# Fitting a minibinder to a dihydroneopterin aldolase/epimerase domain

The surface this binder covers is mostly helical, a patch of nonpolar side chains among charged and polar ones. It belongs to a dihydroneopterin aldolase/epimerase domain-containing protein from Fastidiosibacteraceae.

The target sequence: MYKLKLTEVILDVYLGVYDFEQEQLQQVKLDLIISYHKAPVGCVSDDLNETICYASINELLLKTARQKRYQLIEHLAQSLLDVLKEMLEAYKVDIYLELHKKPPLDNVALASFCVEYVCAR

The starting minibinder, 66 residues long: SLMSRLIEAILQAAKARRERGETESRIATGASGGNLPRDRRLVRRLEQDIVELRAIIAEIKRAMAQ

Here is the predicted structure of the unmutated complex.
Amino acid sequence: MYKLKLTEVILDVYLGVYDFEQEQLQQVKLDLIISYHKAPVGCVSDDLNETICYASINELLLKTARQKRYQLIEHLAQSLLDVLKEMLEAYKVDIYLELHKKPPLDNVALASFCVEYVCAR
Amino acid sequence: SLMSRLIEAILQAAKARRERGETESRIATGASGGNLPRDRRLVRRLEQDIVELRAIIAEIKRAMAQ
């Protein structure tokens, strides 16, 4: 089993239902796990041209986070999942992501939302 | 750049797929009402758009592999 992980990816987003959340960027942290059903070609060859590198994944995540304002963390998570599914549609992969934000609640350190896509075999 | 074109095409394809899913849901739940023929045509158009965008994405990926 082969996995690519991007840990604590920082996304600057407008996220939330309150006016102040829509007026100031906040940092949301993303953890991403891509699970390959088959060994990626890069495991056999050391060839950058045969794989989608984490730089392309990172740019896709950043662009998606900044292309609009979000009210719900689950919609941001689904939007990120949708674009990852499209980027990786030619591969057999499962995608797991978590988003972590500081909610506007003094007694809560983090609110997290997790989403998973399991590709049919 | 090729990277920028790739990202843009992926964003467009993802948007089209989301719109297709929303339209399919309206059809399945009866929410289309009198607009059912229009929604069915929209699904077919979005299916075509997705196929075309994925061909573009594959072409860009091949160019980046060169």

However plausible they look, all structures and binding effects here are computed, not measured. Each design makes one or more swaps in the working design, the best so far, and is compared with it. Swaps always name binder residues.

## R18K/A65Q

R18, in the binder's first helix, forms a salt bridge with target D82. A65, in the second, rests against target N49 and hydrogen-bonds to it through the backbone. Gain, loss or no change from R18K/A65Q?

Essentially no change is predicted, and the swaps are set aside. K18 only grazes target H75, and Q65 touches N49 without the hydrogen bond. A new salt bridge from binder E8 to target K63 may offset the losses.

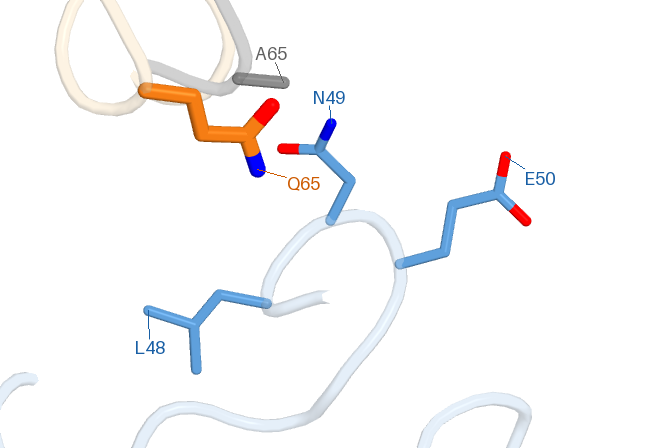
A65Q near target L48, N49 and E50, with the old side chain gray, the new one orange and target residues blue. The close-ups each come from a single predicted structure, whose polar contacts are dashed; the text counts only contacts that most of the models share.

## A14E

The small A14 sits against target V83. Is binding lost with A14E?

No, it is predicted to be preserved, though the working design keeps alanine. Glutamate still touches V83, while the binder shifts and its L11 moves toward target T64 and Q67. That movement may accommodate the larger side chain.

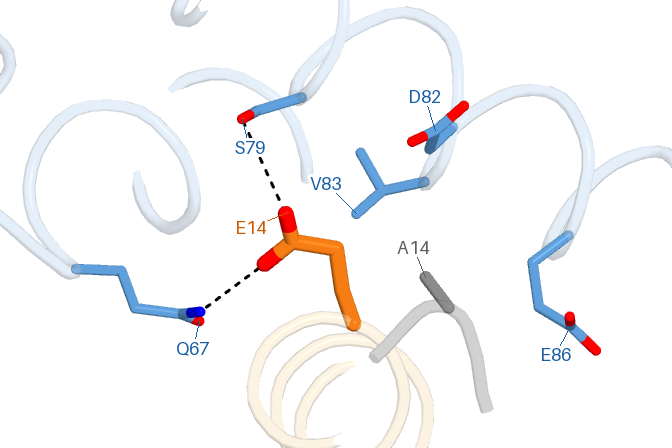
A14E with target Q67, S79, D82, V83 and E86.

## A65T

A65 meets target N49 near the end of the binder. Is A65T a favourable change?

It is neutral in the prediction and is not kept. Threonine also touches and hydrogen-bonds to N49, so it seems to do much the same job.

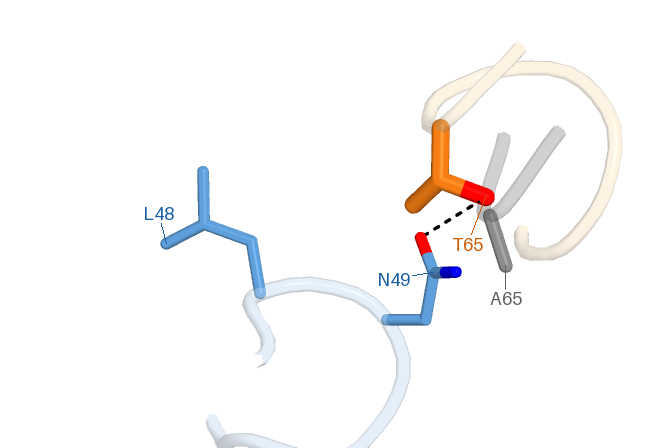
A65T beside target L48 and N49.

## R17K

R17 hydrogen-bonds to the backbone of target D82 and pairs with E86, but lies near the target's like-charged K85. Does R17K bring a gain, a loss or no change?

No real change is predicted, so arginine stays. Lysine keeps the salt bridge while shedding both the hydrogen bond and the repulsion, effects that may cancel.

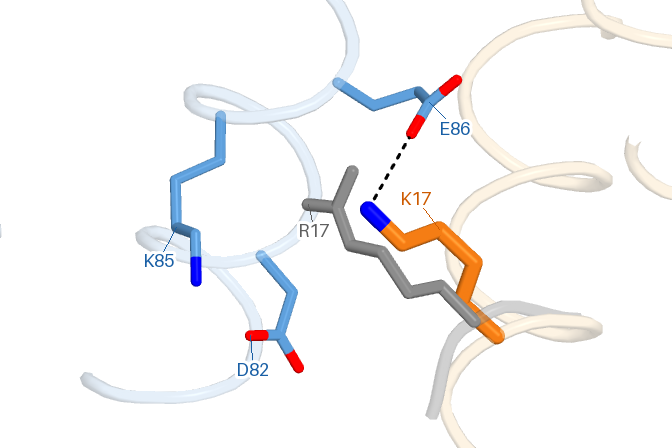
R17K with target D82, K85 and E86.

## A14N/R17K

A14 touches target V83, and R17 reaches target D82 and E86. Is binding lost when both change?

No, modelled binding holds, and the working design stands. In a shifted pose, N14 still touches V83 and K17 has no lasting partner, suggesting that the salt bridge from position 17 is dispensable.

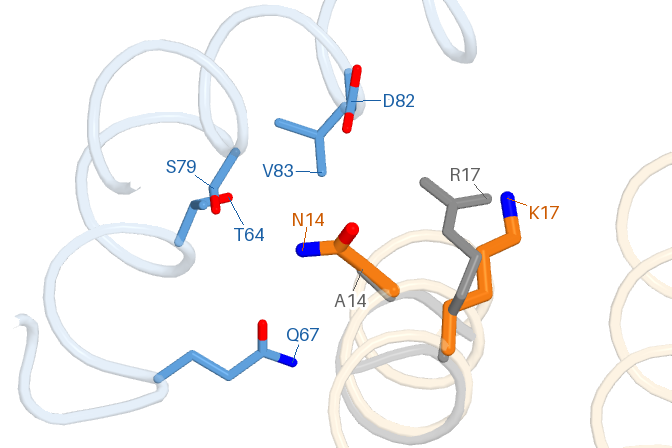
A14N/R17K near target Q67, D82 and V83, with the old binder laid onto the new pose.

## K15M/R18N

K15, in the first helix, has no steady partner on the target, while R18 pairs with target D82. Is K15M/R18N favourable for binding?

Yes, it is predicted to be favourable and becomes the working design. M15 lies against target Q67, and N18 touches and hydrogen-bonds to target K68. The binder shifts, bringing its I7 onto target M87 and its L11 onto target T64 and Q67. Removing positive charges near K68 may help, but neither swap can take the credit alone.

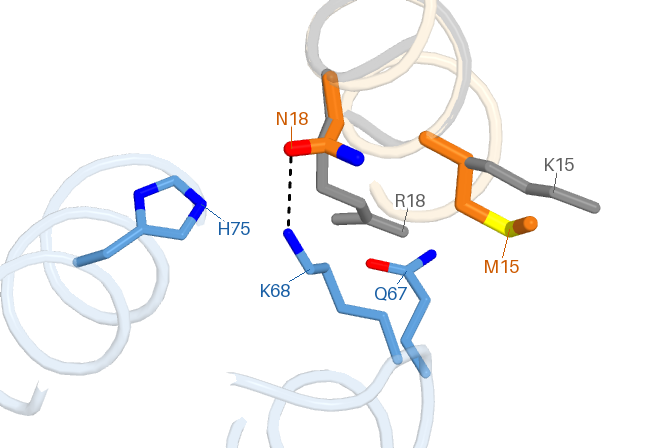
K15M/R18N with target Q67, K68 and H75, the old binder laid onto the new pose.

## R54K

In the new working design, R54 in the second helix makes no lasting target contact. Gain, loss or no change from R54K?

Computed binding is about unchanged, and the swap is dropped. Lysine forms a salt bridge with target E86, but surface charge pairs compete with water, which may explain the lack of benefit.

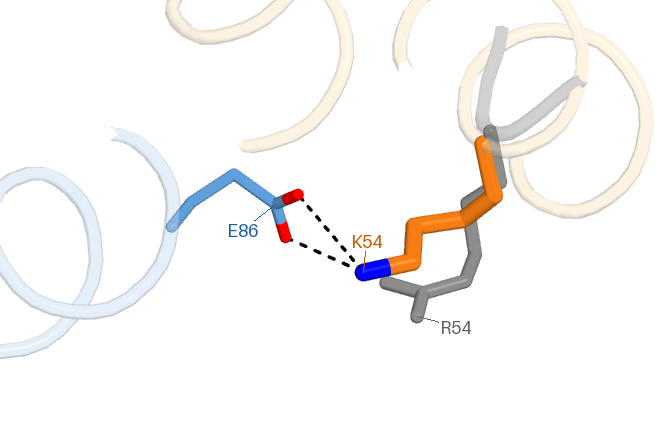
R54K beside target E86.

## I10P/L11M

In the first helix, I10 touches target V83, E86 and M87, and L11 lies against target L60, K63, T64 and Q67. Is binding lost with I10P/L11M?

Yes, predicted binding declines, and the pair is discarded. P10 touches target L60, E86 and M87, while M11 reaches V83 but leaves L60 and T64. The pose shifts and binder M15 loses target Q67. Proline lacks the backbone NH that a helix uses for hydrogen bonding, making it a likely cause, although it is not tested alone.

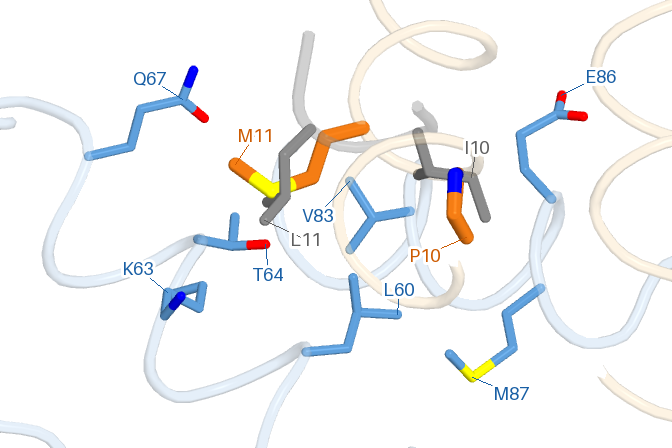
I10P/L11M among target L60, K63, T64, Q67, V83, E86 and M87.

## I7L

I7, in the first helix, rests against target E59 and M87. Is a swap to its isomer, leucine, favourable?

No, it is strongly unfavourable in the prediction, so isoleucine stays. L7 touches target E59, L60 and K63 but misses M87, and binder L11 loses L60 and K63. The two side chains differ in where they branch, so shape appears to matter here beyond greasiness.

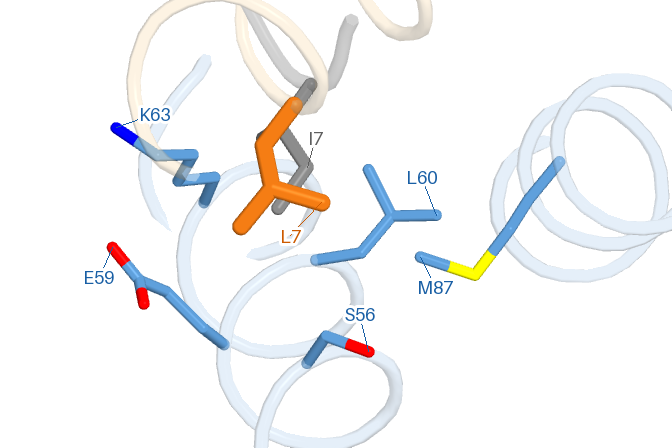
I7L with target S56, E59, L60, K63 and M87.

## R17K/R62K

Neither R17 in the first helix nor R62 in the second now holds on to the target. Gain, loss or no change from two lysines?

No appreciable change is computed, and neither is adopted. The lysines keep the positive charge and likewise find no steady partner.

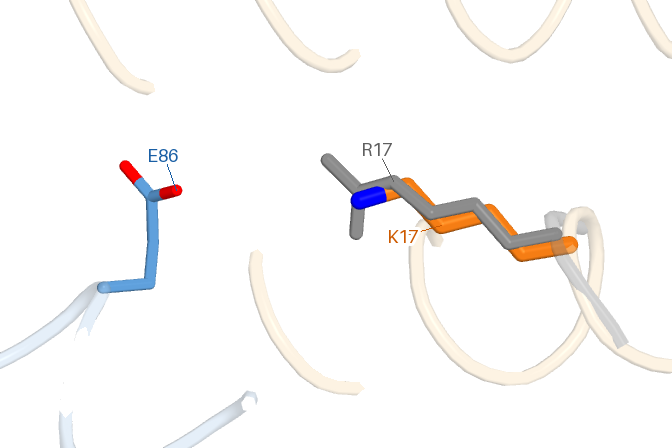
R17K near target E86.

## D49R

D49 lies in the second helix, with no stable contact to the target. Is binding lost when D49R reverses its charge?

No, a gain is predicted, and D49R joins the working design. Arginine makes no stable contact either, so the contacts do not explain the improvement.

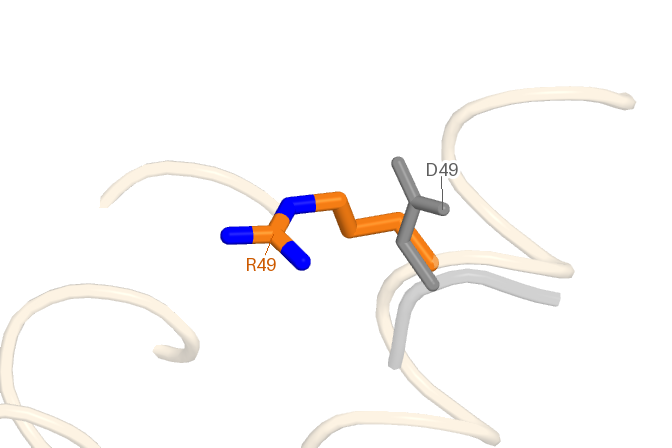
D49R, with no target residue close enough to be drawn.

## T29S/R38E

T29 in the first helix and R38 in the second both lack regular target contacts. Is T29S/R38E a favourable change?

It is modelled as neither helpful nor harmful and is left behind. S29 and E38 do not engage the target either.

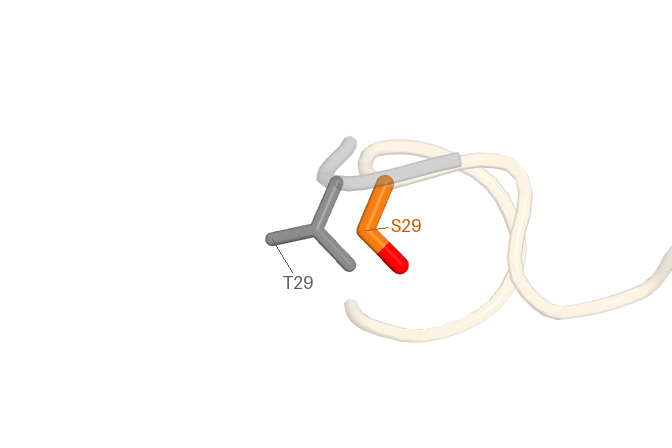
T29S, with no target residue near enough to show.

## I7K/M15N

I7 touches target E59 and M87, and M15 leans on target Q67. Does I7K/M15N give a gain, a loss or no change?

A large loss is predicted, and both swaps are dropped. K7 touches target S56 and forms a salt bridge with E59, but leaves M87. N15 only brushes Q67, and binder L11 loosens from target T64 and Q67. The salt bridge apparently cannot repay the lost packing, though each swap's share is unknown.

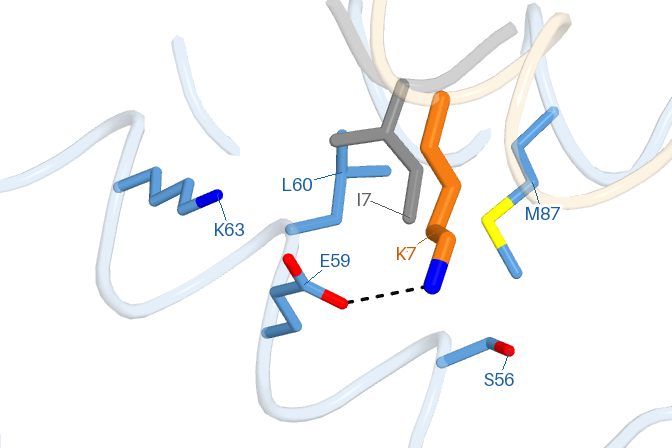
I7K with target S56, E59, L60, K63 and M87.

## L6F/I57L

L6, in the first helix, has no steady target contact, while I57, in the second, touches target E86. Is binding lost with L6F/I57L?

No, computed binding improves, and both swaps enter the working design. F6 reaches target M87, L57 keeps E86, and binder I10 adds target L60, although binder K61 loses a hydrogen bond to the E86 backbone. Aromatic rings sit well against methionine, a plausible source of the gain, but I57L may contribute too.

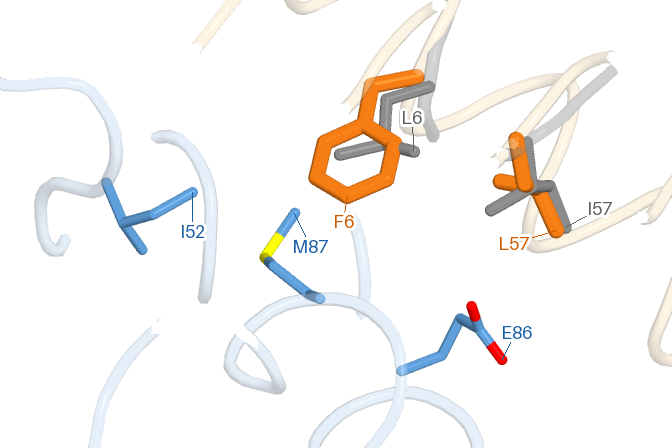
L6F/I57L with target I52, E86 and M87.

## L11Y/Q12K

L11 contacts target L60, K63, T64 and Q67, and its neighbour Q12 just grazes Q67. Is L11Y/Q12K favourable?

No, the prediction is unfavourable, and the working design stands. Y11 reaches target V83 but loses L60 and the backbone hydrogen bond to Q67, while K12 finds no steady partner. The binder shifts, separating its I7 from target M87 and its M15 from Q67. Tyrosine may be too bulky for leucine's place.

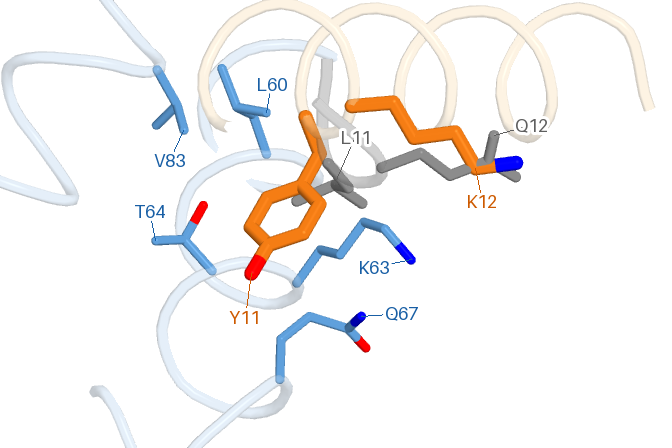
L11Y/Q12K with target L60, K63, T64, Q67 and V83.

## K61N

K61, in the second helix, forms salt bridges with target E86 and E89. Gain, loss or no change from K61N?

A loss is predicted, so lysine stays. The shorter, neutral asparagine merely brushes target A90, and the bridge from binder E22 to target K68 also disappears. This acidic patch seems to favour a long, positive side chain.

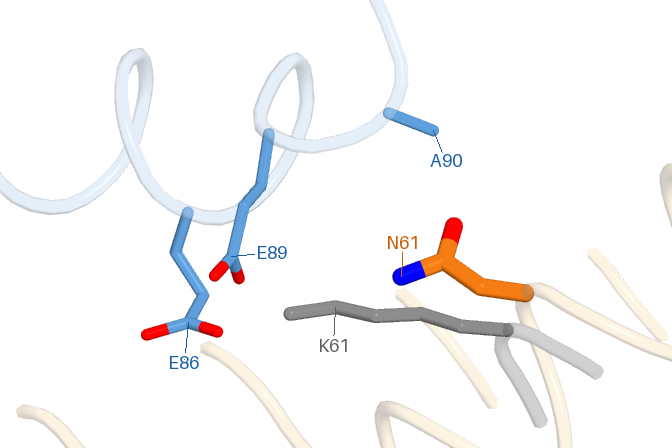
K61N near target E86, E89 and A90.

## I7H/M64N

I7 sits against target E59 and M87, whereas M64, late in the second helix, has no lasting contact. Is binding lost with I7H/M64N?

Yes, predicted binding falls steeply, and neither swap is kept. H7 hydrogen-bonds to target S56 and touches E59 and L60, but not M87. The pose shifts, and binder L11 loses target L60 and T64. M64N could play a part, but the pattern resembles the other swaps at position 7.

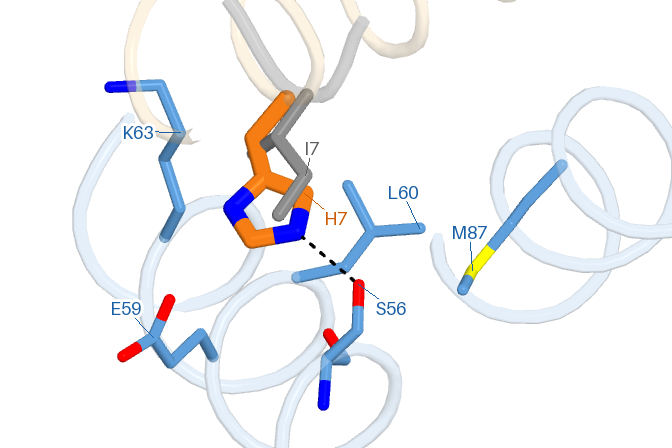
I7H with target S56, E59, L60, K63 and M87.

## Q12K

Q12 makes only glancing contact with target Q67. Is Q12K favourable on its own?

It is predicted to be neutral and is not carried forward. Lysine touches Q67 just as lightly. This points to L11Y as the likely source of the loss with L11Y/Q12K.

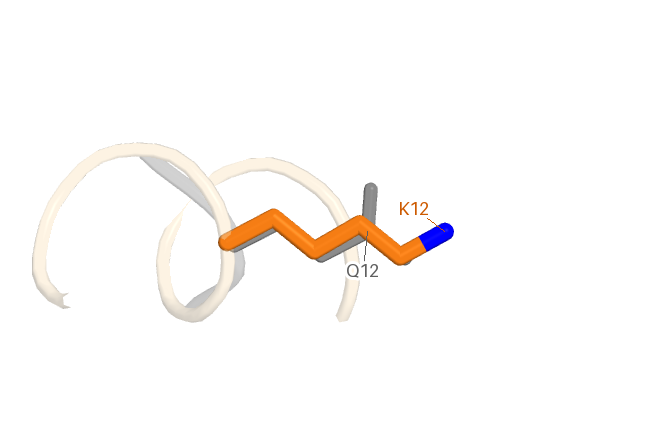
Q12K, with no target residue close enough to appear.

## The final design: L6F/K15M/R18N/D49R/I57L

The best design overall has this sequence: SLMSRFIEAILQAAMARNERGETESRIATGASGGNLPRDRRLVRRLEQRIVELRAILAEIKRAMAQ

It is predicted to bind far better than the starting design, and its interface is modelled with confidence.

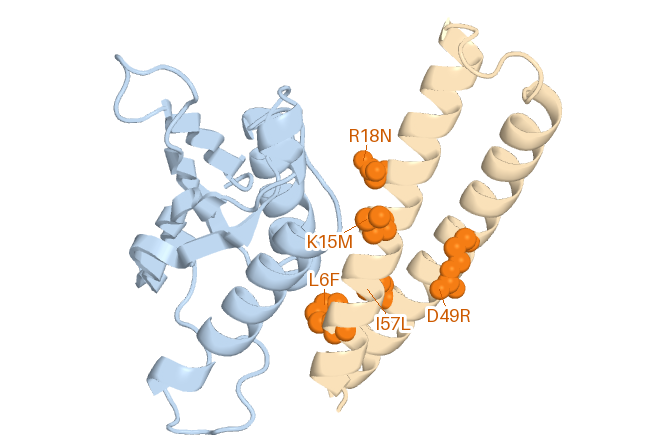
The whole final complex, with the target pale blue, the binder pale orange and side chains that differ from the start as orange spheres.

## What this target wants from a binder

The predictions favour a nonpolar face on the binder's first helix, with F6, I7, I10 and L11 together covering target L60, V83 and M87. Position 7 appears to need isoleucine's shape: every design that replaces it loses that position's contact with M87, disturbs L11 and fares far worse. Leucine is favoured at position 11, where it spans target L60 to Q67.

Around this core, the favoured arrangement puts methionine at binder position 15 against target Q67, with asparagine at 18 and glutamate at 22 meeting target K68. On the second helix, L57 rests on target E86 and K61 supplies a positive charge for target E86 and E89. Arginine at binder position 49 is also favoured, for no reason visible in the contacts.

The predictions argue against replacing I7, even with leucine, against tyrosine at 11 and against trading K61 for a short neutral residue. Proline within the contact helix is probably best avoided too. A new salt bridge or hydrogen bond does not by itself promise better predicted binding, least of all when it costs nonpolar packing.